Q: The target is a DUF559 domain-containing protein from a marine sediment metagenome, possibly just one domain of it: MRQSRQQRTPTTEPMENELSQFHGLVNEALDMAGIAHEDEYPISVGGKDYQLDCWLPEYYACVEADGKGHTGKLRKDKVRDALLDSAGIPTLRITQKMVDSNSAEELAVHLRLWVLSIFGTIDERRKRRENRDAMWD

The starting design is a 79-residue minibinder: QKEKEYKEFIKTVKLLKKVADPKRLEKLMKKPSLLKPLLYYAKKFVKDPEFKKKYPKDYKEVKKFLKFLLKIKKKLKKQ

Structure prediction before any mutation:
Amino acid sequence: MRQSRQQRTPTTEPMENELSQFHGLVNEALDMAGIAHEDEYPISVGGKDYQLDCWLPEYYACVEADGKGHTGKLRKDKVRDALLDSAGIPTLRITQKMVDSNSAEELAVHLRLWVLSIFGTIDERRKRRENRDAMWD
Amino acid sequence: QKEKEYKEFIKTVKLLKKVADPKRLEKLMKKPSLLKPLLYYAKKFVKDPEFKKKYPKDYKEVKKFLKFLLKIKKKLKKQ
């Protein structure tokens, strides 16, 4: 039996429960879209550590479940997304507005079309990360 | 790279056919940002003789899908 290193449920954060349900909806849409994903994925890029909500190994890309509990973090999110993108890892943020405005099927279509749009650049993006990581030596 | 593009687009077409009936797909495709990439790839692969040769069943499905997308595009221009 494989042991998980993920931290168990925080005991004091009501927004954490909401994020888990929201993240679950994003995962459902990813599953419906047929997109393999790894949750709470740790990654080190250019000497900095990140935890990605959904890592998409087939597309070398990230999907973030950006629900209600992310108040006051918008600038850090923009900086993080830009840094990851410059290192070859694009991010699609699924917002509460998108979830409220779309069925699970519509979200799955959006996700599938997004990965199609970035599919052709996977090898270029892997090389970009390799170059970024080499600069820290 | 070409082979991965073929398989990726085949997955996309299969999902869209699986997800919704024609009216629901039409509603989703009324947004130009979703329709344009689909039209680009559908047209690209219908014109690709290597795709037709390697994946003849999928080629037939993409041709049908392209006809569907073109009908939606025409409806959007009529407003």

Where does it sit?

A: Mainly along a target helix bearing Val109, Arg112, Leu113 and Leu116, with the target's Tyr59 and Phe119 in nearby loops. Every structure and binding outcome here comes from computation rather than experiment. Substitutions are always in the binder, and each mutant is compared with the baseline, the best design so far.

Q: Glu8, in binder helix 1, hydrogen-bonds to target Tyr59, forms a salt bridge with Arg112 and rests against Leu116 and Phe119. Is the p.Glu8Gly mutant a stronger binder?

A: No, it's predicted to be weaker. Glycine only grazes target Arg112 and Leu116, and the binder shifts. Losing the carboxylate's polar bonds probably hurts, and glycine also tends to loosen helices.

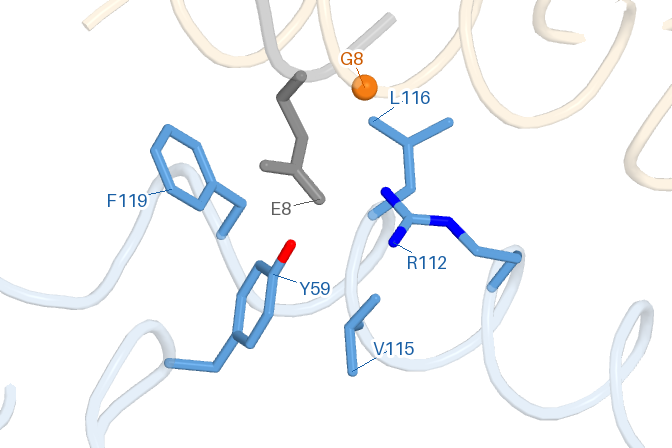
The p.Glu8Gly substitution, with the old side chain gray, the new residue orange and target residues, including Tyr59 and Arg112, blue. Dashes in these pictures mark polar contacts in a single prediction; the text goes by what most predictions agree on, which may be fewer bonds.

Q: In helix 1, Lys4 lies against target Phe119, and Thr12 against target Arg112. Is p.Lys4Glu + p.Thr12Gln expected to enhance or reduce affinity?

A: It's expected to reduce it greatly. No reliable bound arrangement emerges, so neither the charge reversal nor the longer side chain can be singled out.

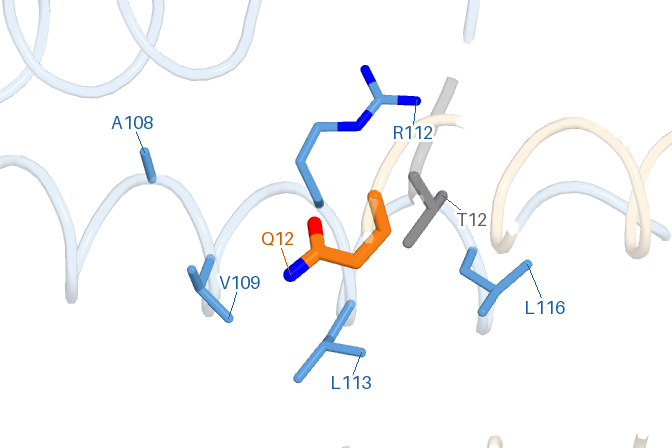
The p.Thr12Gln substitution with target Val109, Arg112, Leu113 and Leu116.

Q: Lys11, in helix 1, leans on target Arg112. Is p.Lys11Ser going to bind worse?

A: Yes, worse in the predictions. Serine scarcely reaches that arginine, and binder Leu28 loses target Val109. A long side chain seems useful here.

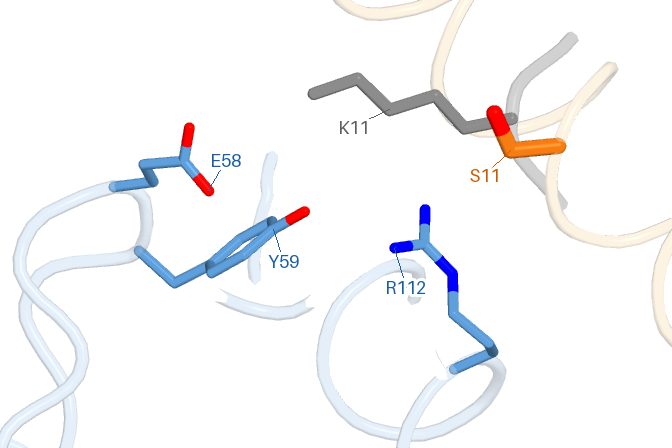
The p.Lys11Ser substitution with target Glu58, Tyr59 and Arg112.

Q: Take that lysine again, along with Leu35 in helix 3, which has no lasting target contact. Is p.Lys11Arg + p.Leu35Phe a stronger binder?

A: Yes, it's predicted to be stronger, and it becomes the baseline. Arg11 hydrogen-bonds to the backbone of target Gly34, despite the like charge of target Arg112 nearby, while Phe35 stays off the interface. The new bond may help, but neither substitution is tested alone.

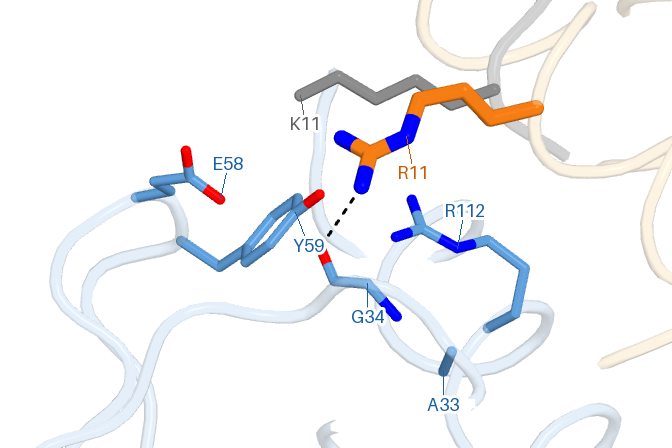
The p.Lys11Arg substitution with target Gly34, Glu58 and Arg112.

Q: Arg24, in helix 2, forms a salt bridge with target Glu106, as Glu8 does with target Arg112. Should p.Glu8Asp + p.Arg24His enhance or reduce affinity?

A: It's expected to do neither, so the baseline stays. Asp8 keeps the polar bonds, while His24 gives up its salt bridge and rests on target Glu106 and Val109. Opposing effects could be hidden in the pair.

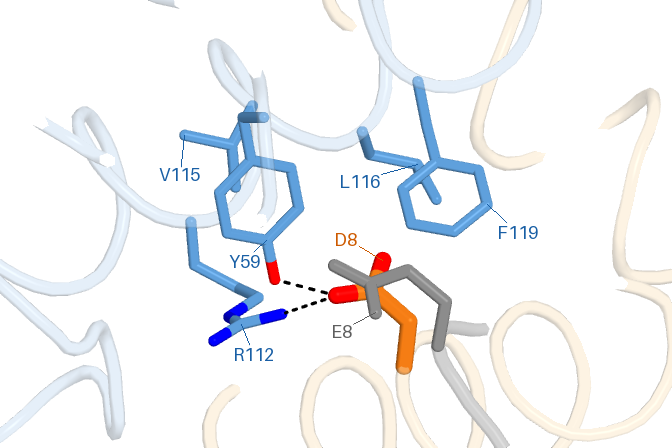
The p.Glu8Asp substitution with target Tyr59, Arg112 and Phe119.

Q: Glu5, in helix 1, touches target Phe119. Is p.Glu5Tyr going to bind worse?

A: Yes, modelled binding is worse. Tyrosine touches both Leu116 and Phe119 on the target, so the contacts don't explain the loss.

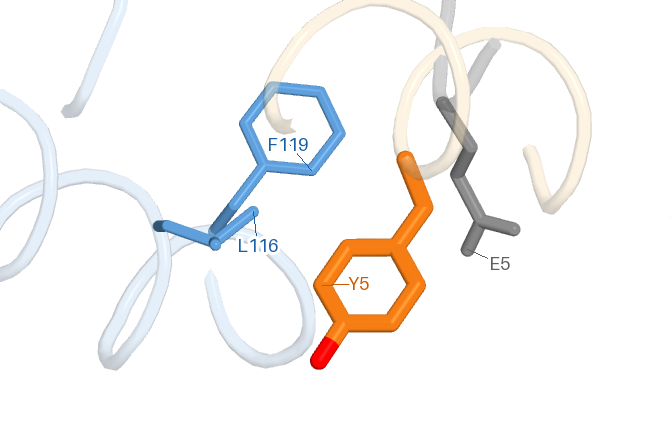
The p.Glu5Tyr substitution with target Leu116 and Phe119.

Q: Gln1, at the binder's tip, has no steady partner, and Lys4 now only brushes target Phe119. Is p.Gln1Ser + p.Lys4Arg a stronger binder?

A: Yes, it's computed to be stronger, and both substitutions carry forward. Arg4 hydrogen-bonds to the backbone of target Glu58 and lies against Tyr59 and Phe119, while Ser1 just grazes that phenylalanine. Arginine's flat, hydrogen-donating end plausibly suits these aromatic loops, though serine may contribute.

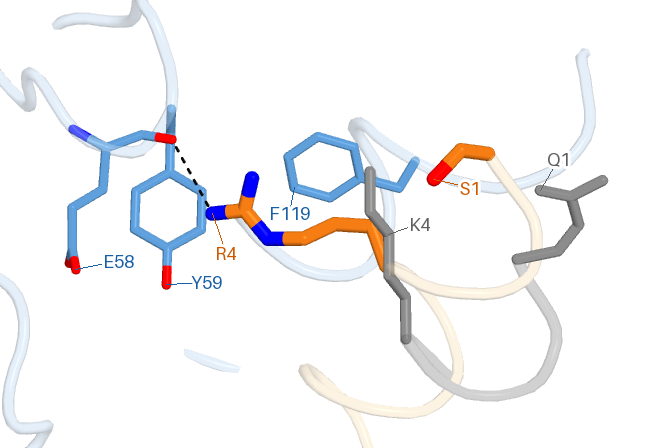
The p.Gln1Ser + p.Lys4Arg substitutions with target Glu58, Tyr59 and Phe119.

Q: Glu5 now touches target Leu116, close to the similarly charged Glu124, and Glu8 still bonds to target Tyr59 and Arg112. Is p.Glu5Asp + p.Glu8Arg affinity-enhancing or affinity-reducing?

A: It's expected to be strongly reducing. The binder shifts, Asp5 meets target Phe119, and Arg8 takes over Arg4's bond to the target Glu58 backbone. The salt bridge is gone, and a positive charge facing target Arg112 is a likely liability, although position 5 may share the blame.

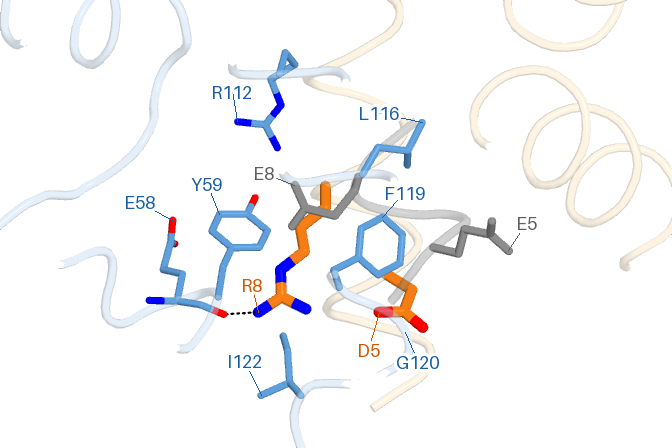
The p.Glu5Asp + p.Glu8Arg substitutions with target Glu58, Tyr59, Arg112 and Phe119.

Q: Ala20, in a binder loop, makes no persistent contact. Is p.Ala20Phe going to bind worse?

A: No, predicted binding is about equal, and it isn't kept. The ring reaches target Glu106 and Val109, but binder Phe9 loses target Leu116, perhaps cancelling the gain.

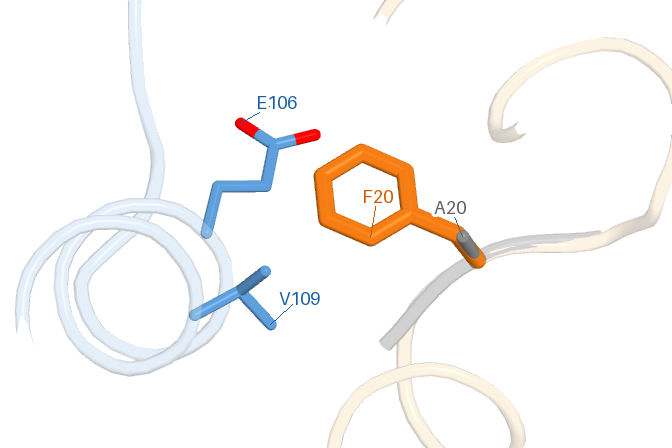
The p.Ala20Phe substitution with target Glu106 and Val109, the old binder overlaid on the new pose.

Q: Arg4 holds the target Glu58 backbone, and Arg24 now pairs with target Glu105. Is p.Arg4Lys + p.Arg24Lys a stronger binder?

A: No, it's predicted to bind about as well, and the baseline stands. Lys4 retains only target Phe119, Lys24 preserves the salt bridge, and binder Arg11 gains one with target Glu58. That may compensate, so Arg4's bond looks dispensable in this setting.

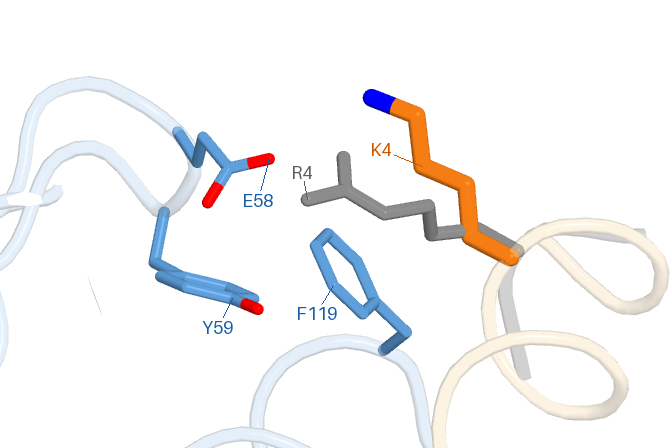
The p.Arg4Lys substitution with target Glu58, Tyr59 and Phe119.

Q: Leu34, in helix 3, nestles against target Glu106, Val109 and His110. With that same Arg4 change, does p.Arg4Lys + p.Leu34His enhance or reduce affinity?

A: A reduction is expected. The binder moves, His34 meets target Leu113, and Lys4 hardly reaches target Phe119. A polar ring may fit this partly greasy surface poorly, but its effect isn't isolated.

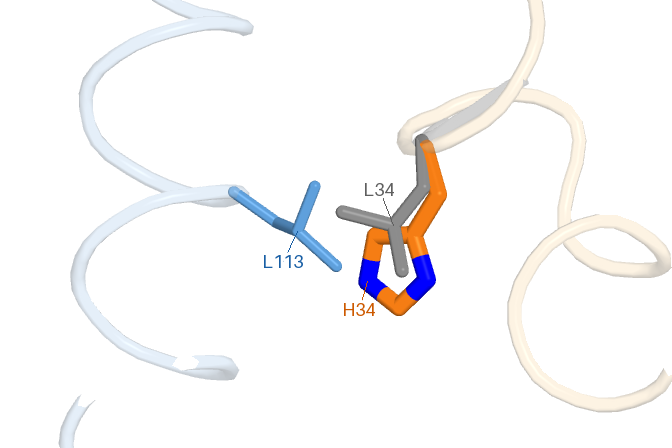
The p.Leu34His substitution with target Leu113, the old binder overlaid on the new pose.

Q: Val19, in a binder loop, touches target Met32 and Glu105, while Glu5 sits on target Leu116. Is p.Glu5Tyr + p.Val19Leu going to bind worse?

A: No, about equally in the predictions, so neither is adopted. Leu19 keeps valine's partners, and Tyr5 spreads over target Leu116, Phe119 and Gly120 and hydrogen-bonds to Glu124. Tyrosine alone hurts on an earlier baseline, so its effect may depend on context.

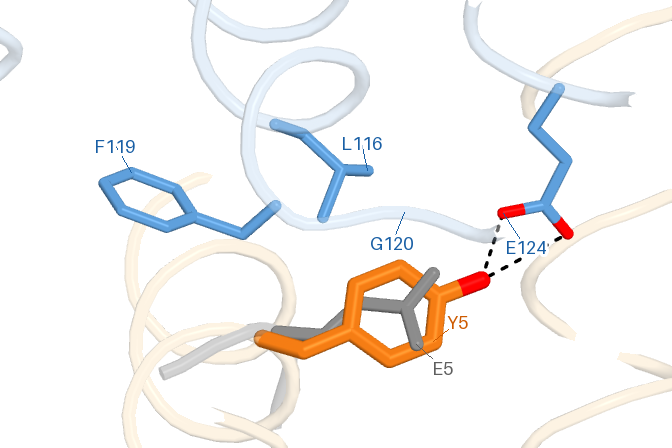
The p.Glu5Tyr substitution with target Leu116, Phe119, Gly120 and Glu124.

Q: Leu15, in helix 1, sits among target Met32, Ala33, Ala108, Val109 and Arg112. Changing Glu5 too, is p.Glu5Asp + p.Leu15Phe a stronger binder?

A: No, modelled binding is similar, and the baseline holds. The binder shifts, with Phe15 keeping the same neighbours and Asp5 touching target Phe119. The hollow seems to accept a larger hydrophobic group without evident benefit.

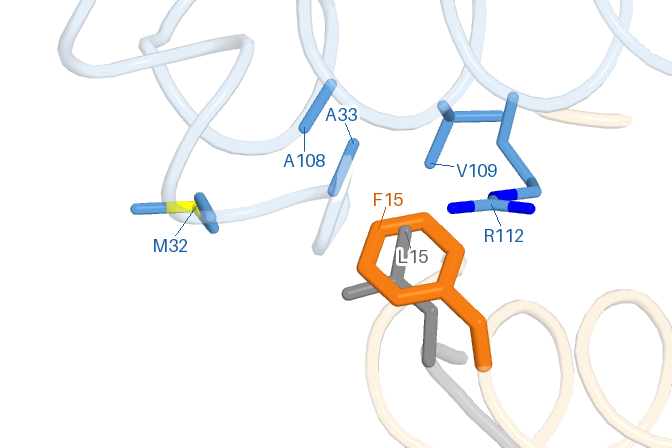
The p.Leu15Phe substitution with target Met32, Ala33, Ala108, Val109 and Arg112.

Q: Binder Glu8 and Arg11 both meet target Arg112, by salt bridge and by packing respectively. Should p.Glu8Asp + p.Arg11Met enhance or reduce affinity?

A: It's expected to reduce it sharply. Asp8 keeps the polar bonds but loses target Phe119, Met11 still touches the arginine, and binder Leu15 loses target Ala33. Any relief from removing a like charge appears to be outweighed.

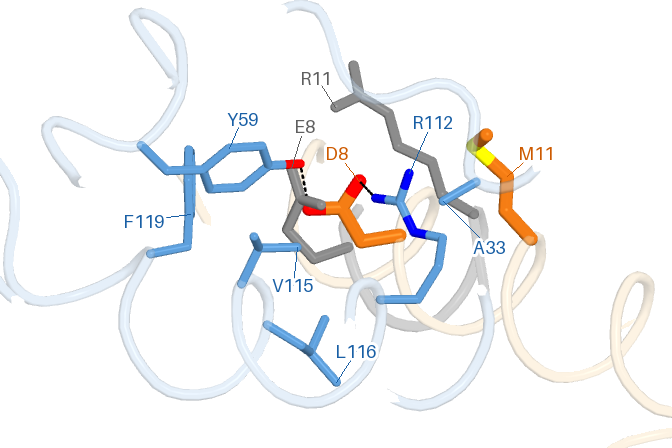
The p.Glu8Asp + p.Arg11Met substitutions with target Ala33, Tyr59, Arg112 and Phe119.

Q: Tyr41, in helix 3, lies against target Leu116 and Glu124, and Glu5 shares that leucine. Is p.Glu5Thr + p.Tyr41Arg going to bind worse?

A: Yes, far worse by prediction. Arg41 keeps only target Leu116, Thr5 touches target Phe119, and binder Leu15 loses target Ala108 and Val109. Removing the aromatic ring may loosen the packing, though either substitution could be responsible.

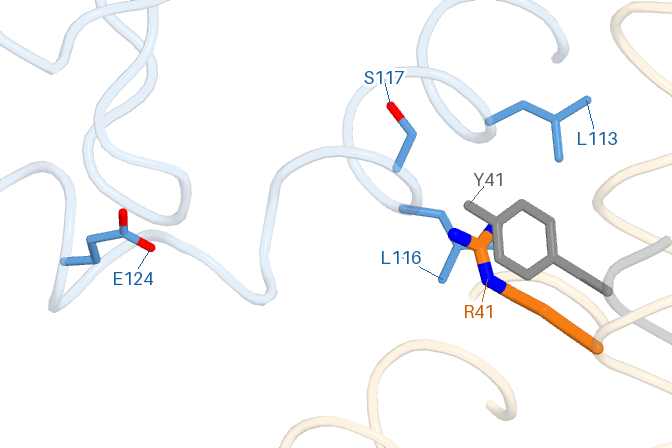
The p.Tyr41Arg substitution with target Leu113, Leu116 and Glu124.

Q: Glu8 still engages target Tyr59, Arg112, Leu116 and Phe119. Is p.Glu8Asp alone a stronger binder?

A: No, it's predicted to be much weaker. Aspartate keeps the hydrogen bond and salt bridge and loses only target Leu116, which hardly explains so large a drop. Glutamate's extra reach may give better geometry on this baseline, since the same substitution is tolerated earlier alongside p.Arg24His.

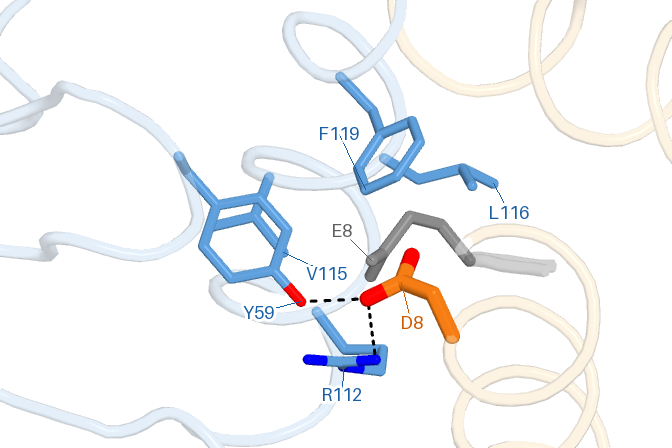
The p.Glu8Asp substitution with target Tyr59, Arg112, Leu116 and Phe119.

Q: Leu16, in helix 1, rests on target Val109. Is p.Leu16Thr affinity-enhancing or affinity-reducing?

A: It's expected to be enhancing, and it becomes the baseline. Threonine only skims that valine, but binder Lys18 gains target Glu105, and binder Val19 gains target Glu106 and Val109. The smaller side chain may let its neighbours settle closer.

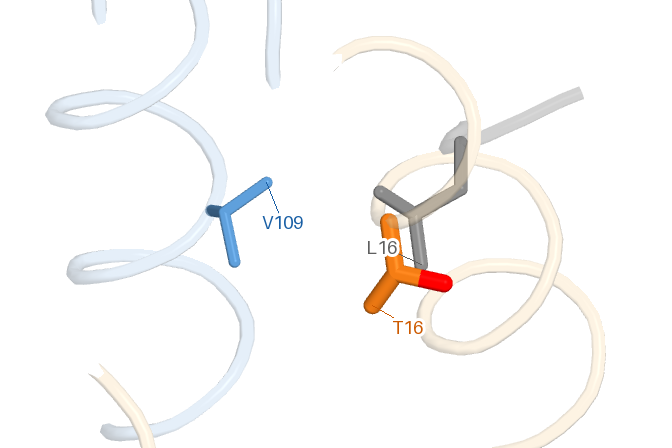
The p.Leu16Thr substitution with target Val109.

Q: On this baseline, Glu5 touches target Phe119. Is p.Glu5Leu going to bind worse?

A: Yes, computed binding is far worse. Leucine adds target Leu116, but the binder shifts, pulling Lys18 off target Glu105 and Val19 off target Glu106. A local hydrophobic gain may come at the expense of the overall fit.

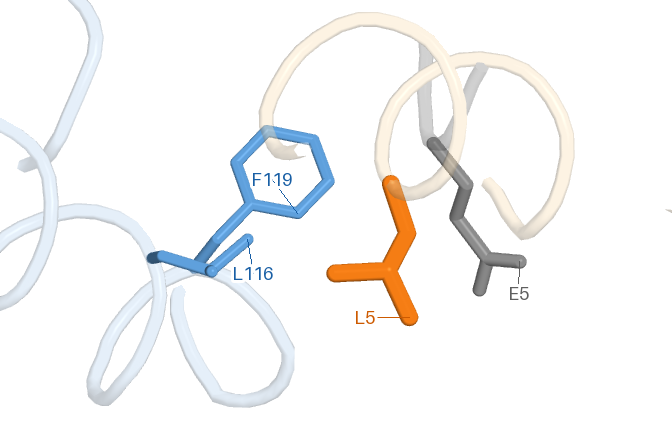
The p.Glu5Leu substitution with target Leu116 and Phe119.

Q: Thr12 now touches target Arg112 and Leu116, and Leu34 touches target Leu113 and Trp114. Is p.Thr12Val + p.Leu34Met a stronger binder?

A: No, it's predicted to be far weaker. Val12 meets target Arg112 and Leu113, and Met34 meets target Val109, His110 and Leu113. Binder Lys18 and Val19 lose their recently gained contacts, which may explain the drop without showing which substitution causes it.

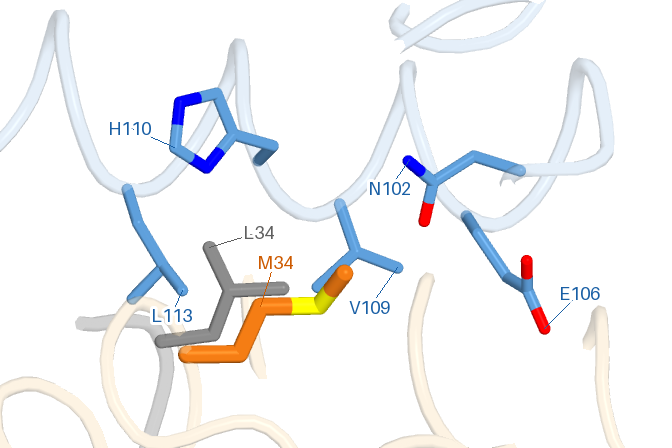
The p.Leu34Met substitution with target Val109, His110 and Leu113, the old binder overlaid on the new pose.

Q: Which design comes out best overall?

A: The one carrying p.Gln1Ser + p.Lys4Arg + p.Lys11Arg + p.Leu16Thr + p.Leu35Phe. It has a confidently modelled interface and is predicted to bind far better than the start: SKEREYKEFIRTVKLTKKVADPKRLEKLMKKPSLFKPLLYYAKKFVKDPEFKKKYPKDYKEVKKFLKFLLKIKKKLKKQ

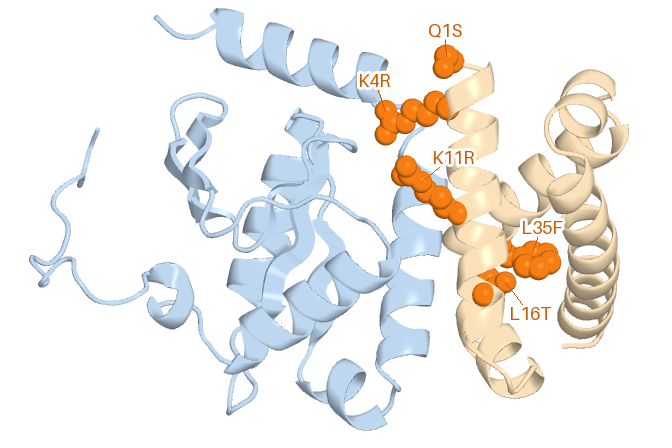
The whole final complex, with the target pale blue, the binder pale orange and side chains that differ from the start as orange spheres.

Q: So what does this target want from a binder?

A: The predictions favor a helix 1 with glutamate at position 8, reaching target Tyr59 and Arg112. They lean toward arginine at 4, by the target Glu58 backbone and Phe119, and at 11, alongside target Arg112, though each arrives with another substitution. Binder Phe9, Thr12 and Leu15 cover the target helix, and a small threonine at 16 seems to help Lys18 and Val19 close in.

Elsewhere, the favored design offers a positive side chain at 24 to target Glu105 or Glu106, leucines at 28, 34 and 38 to the hydrophobic strip around target Val109 and Leu113, and tyrosine at 41 to target Leu116 and Phe119.

The predictions generally disfavor shortening positions 8 or 11, or putting a bulky hydrophobic residue at 5. Charge reversals at 4 or 8 and replacements at 12, 34 or 41 also fare poorly, though only paired substitutions test them. Extra local contact isn't enough, and the fit of the whole binder appears to matter more.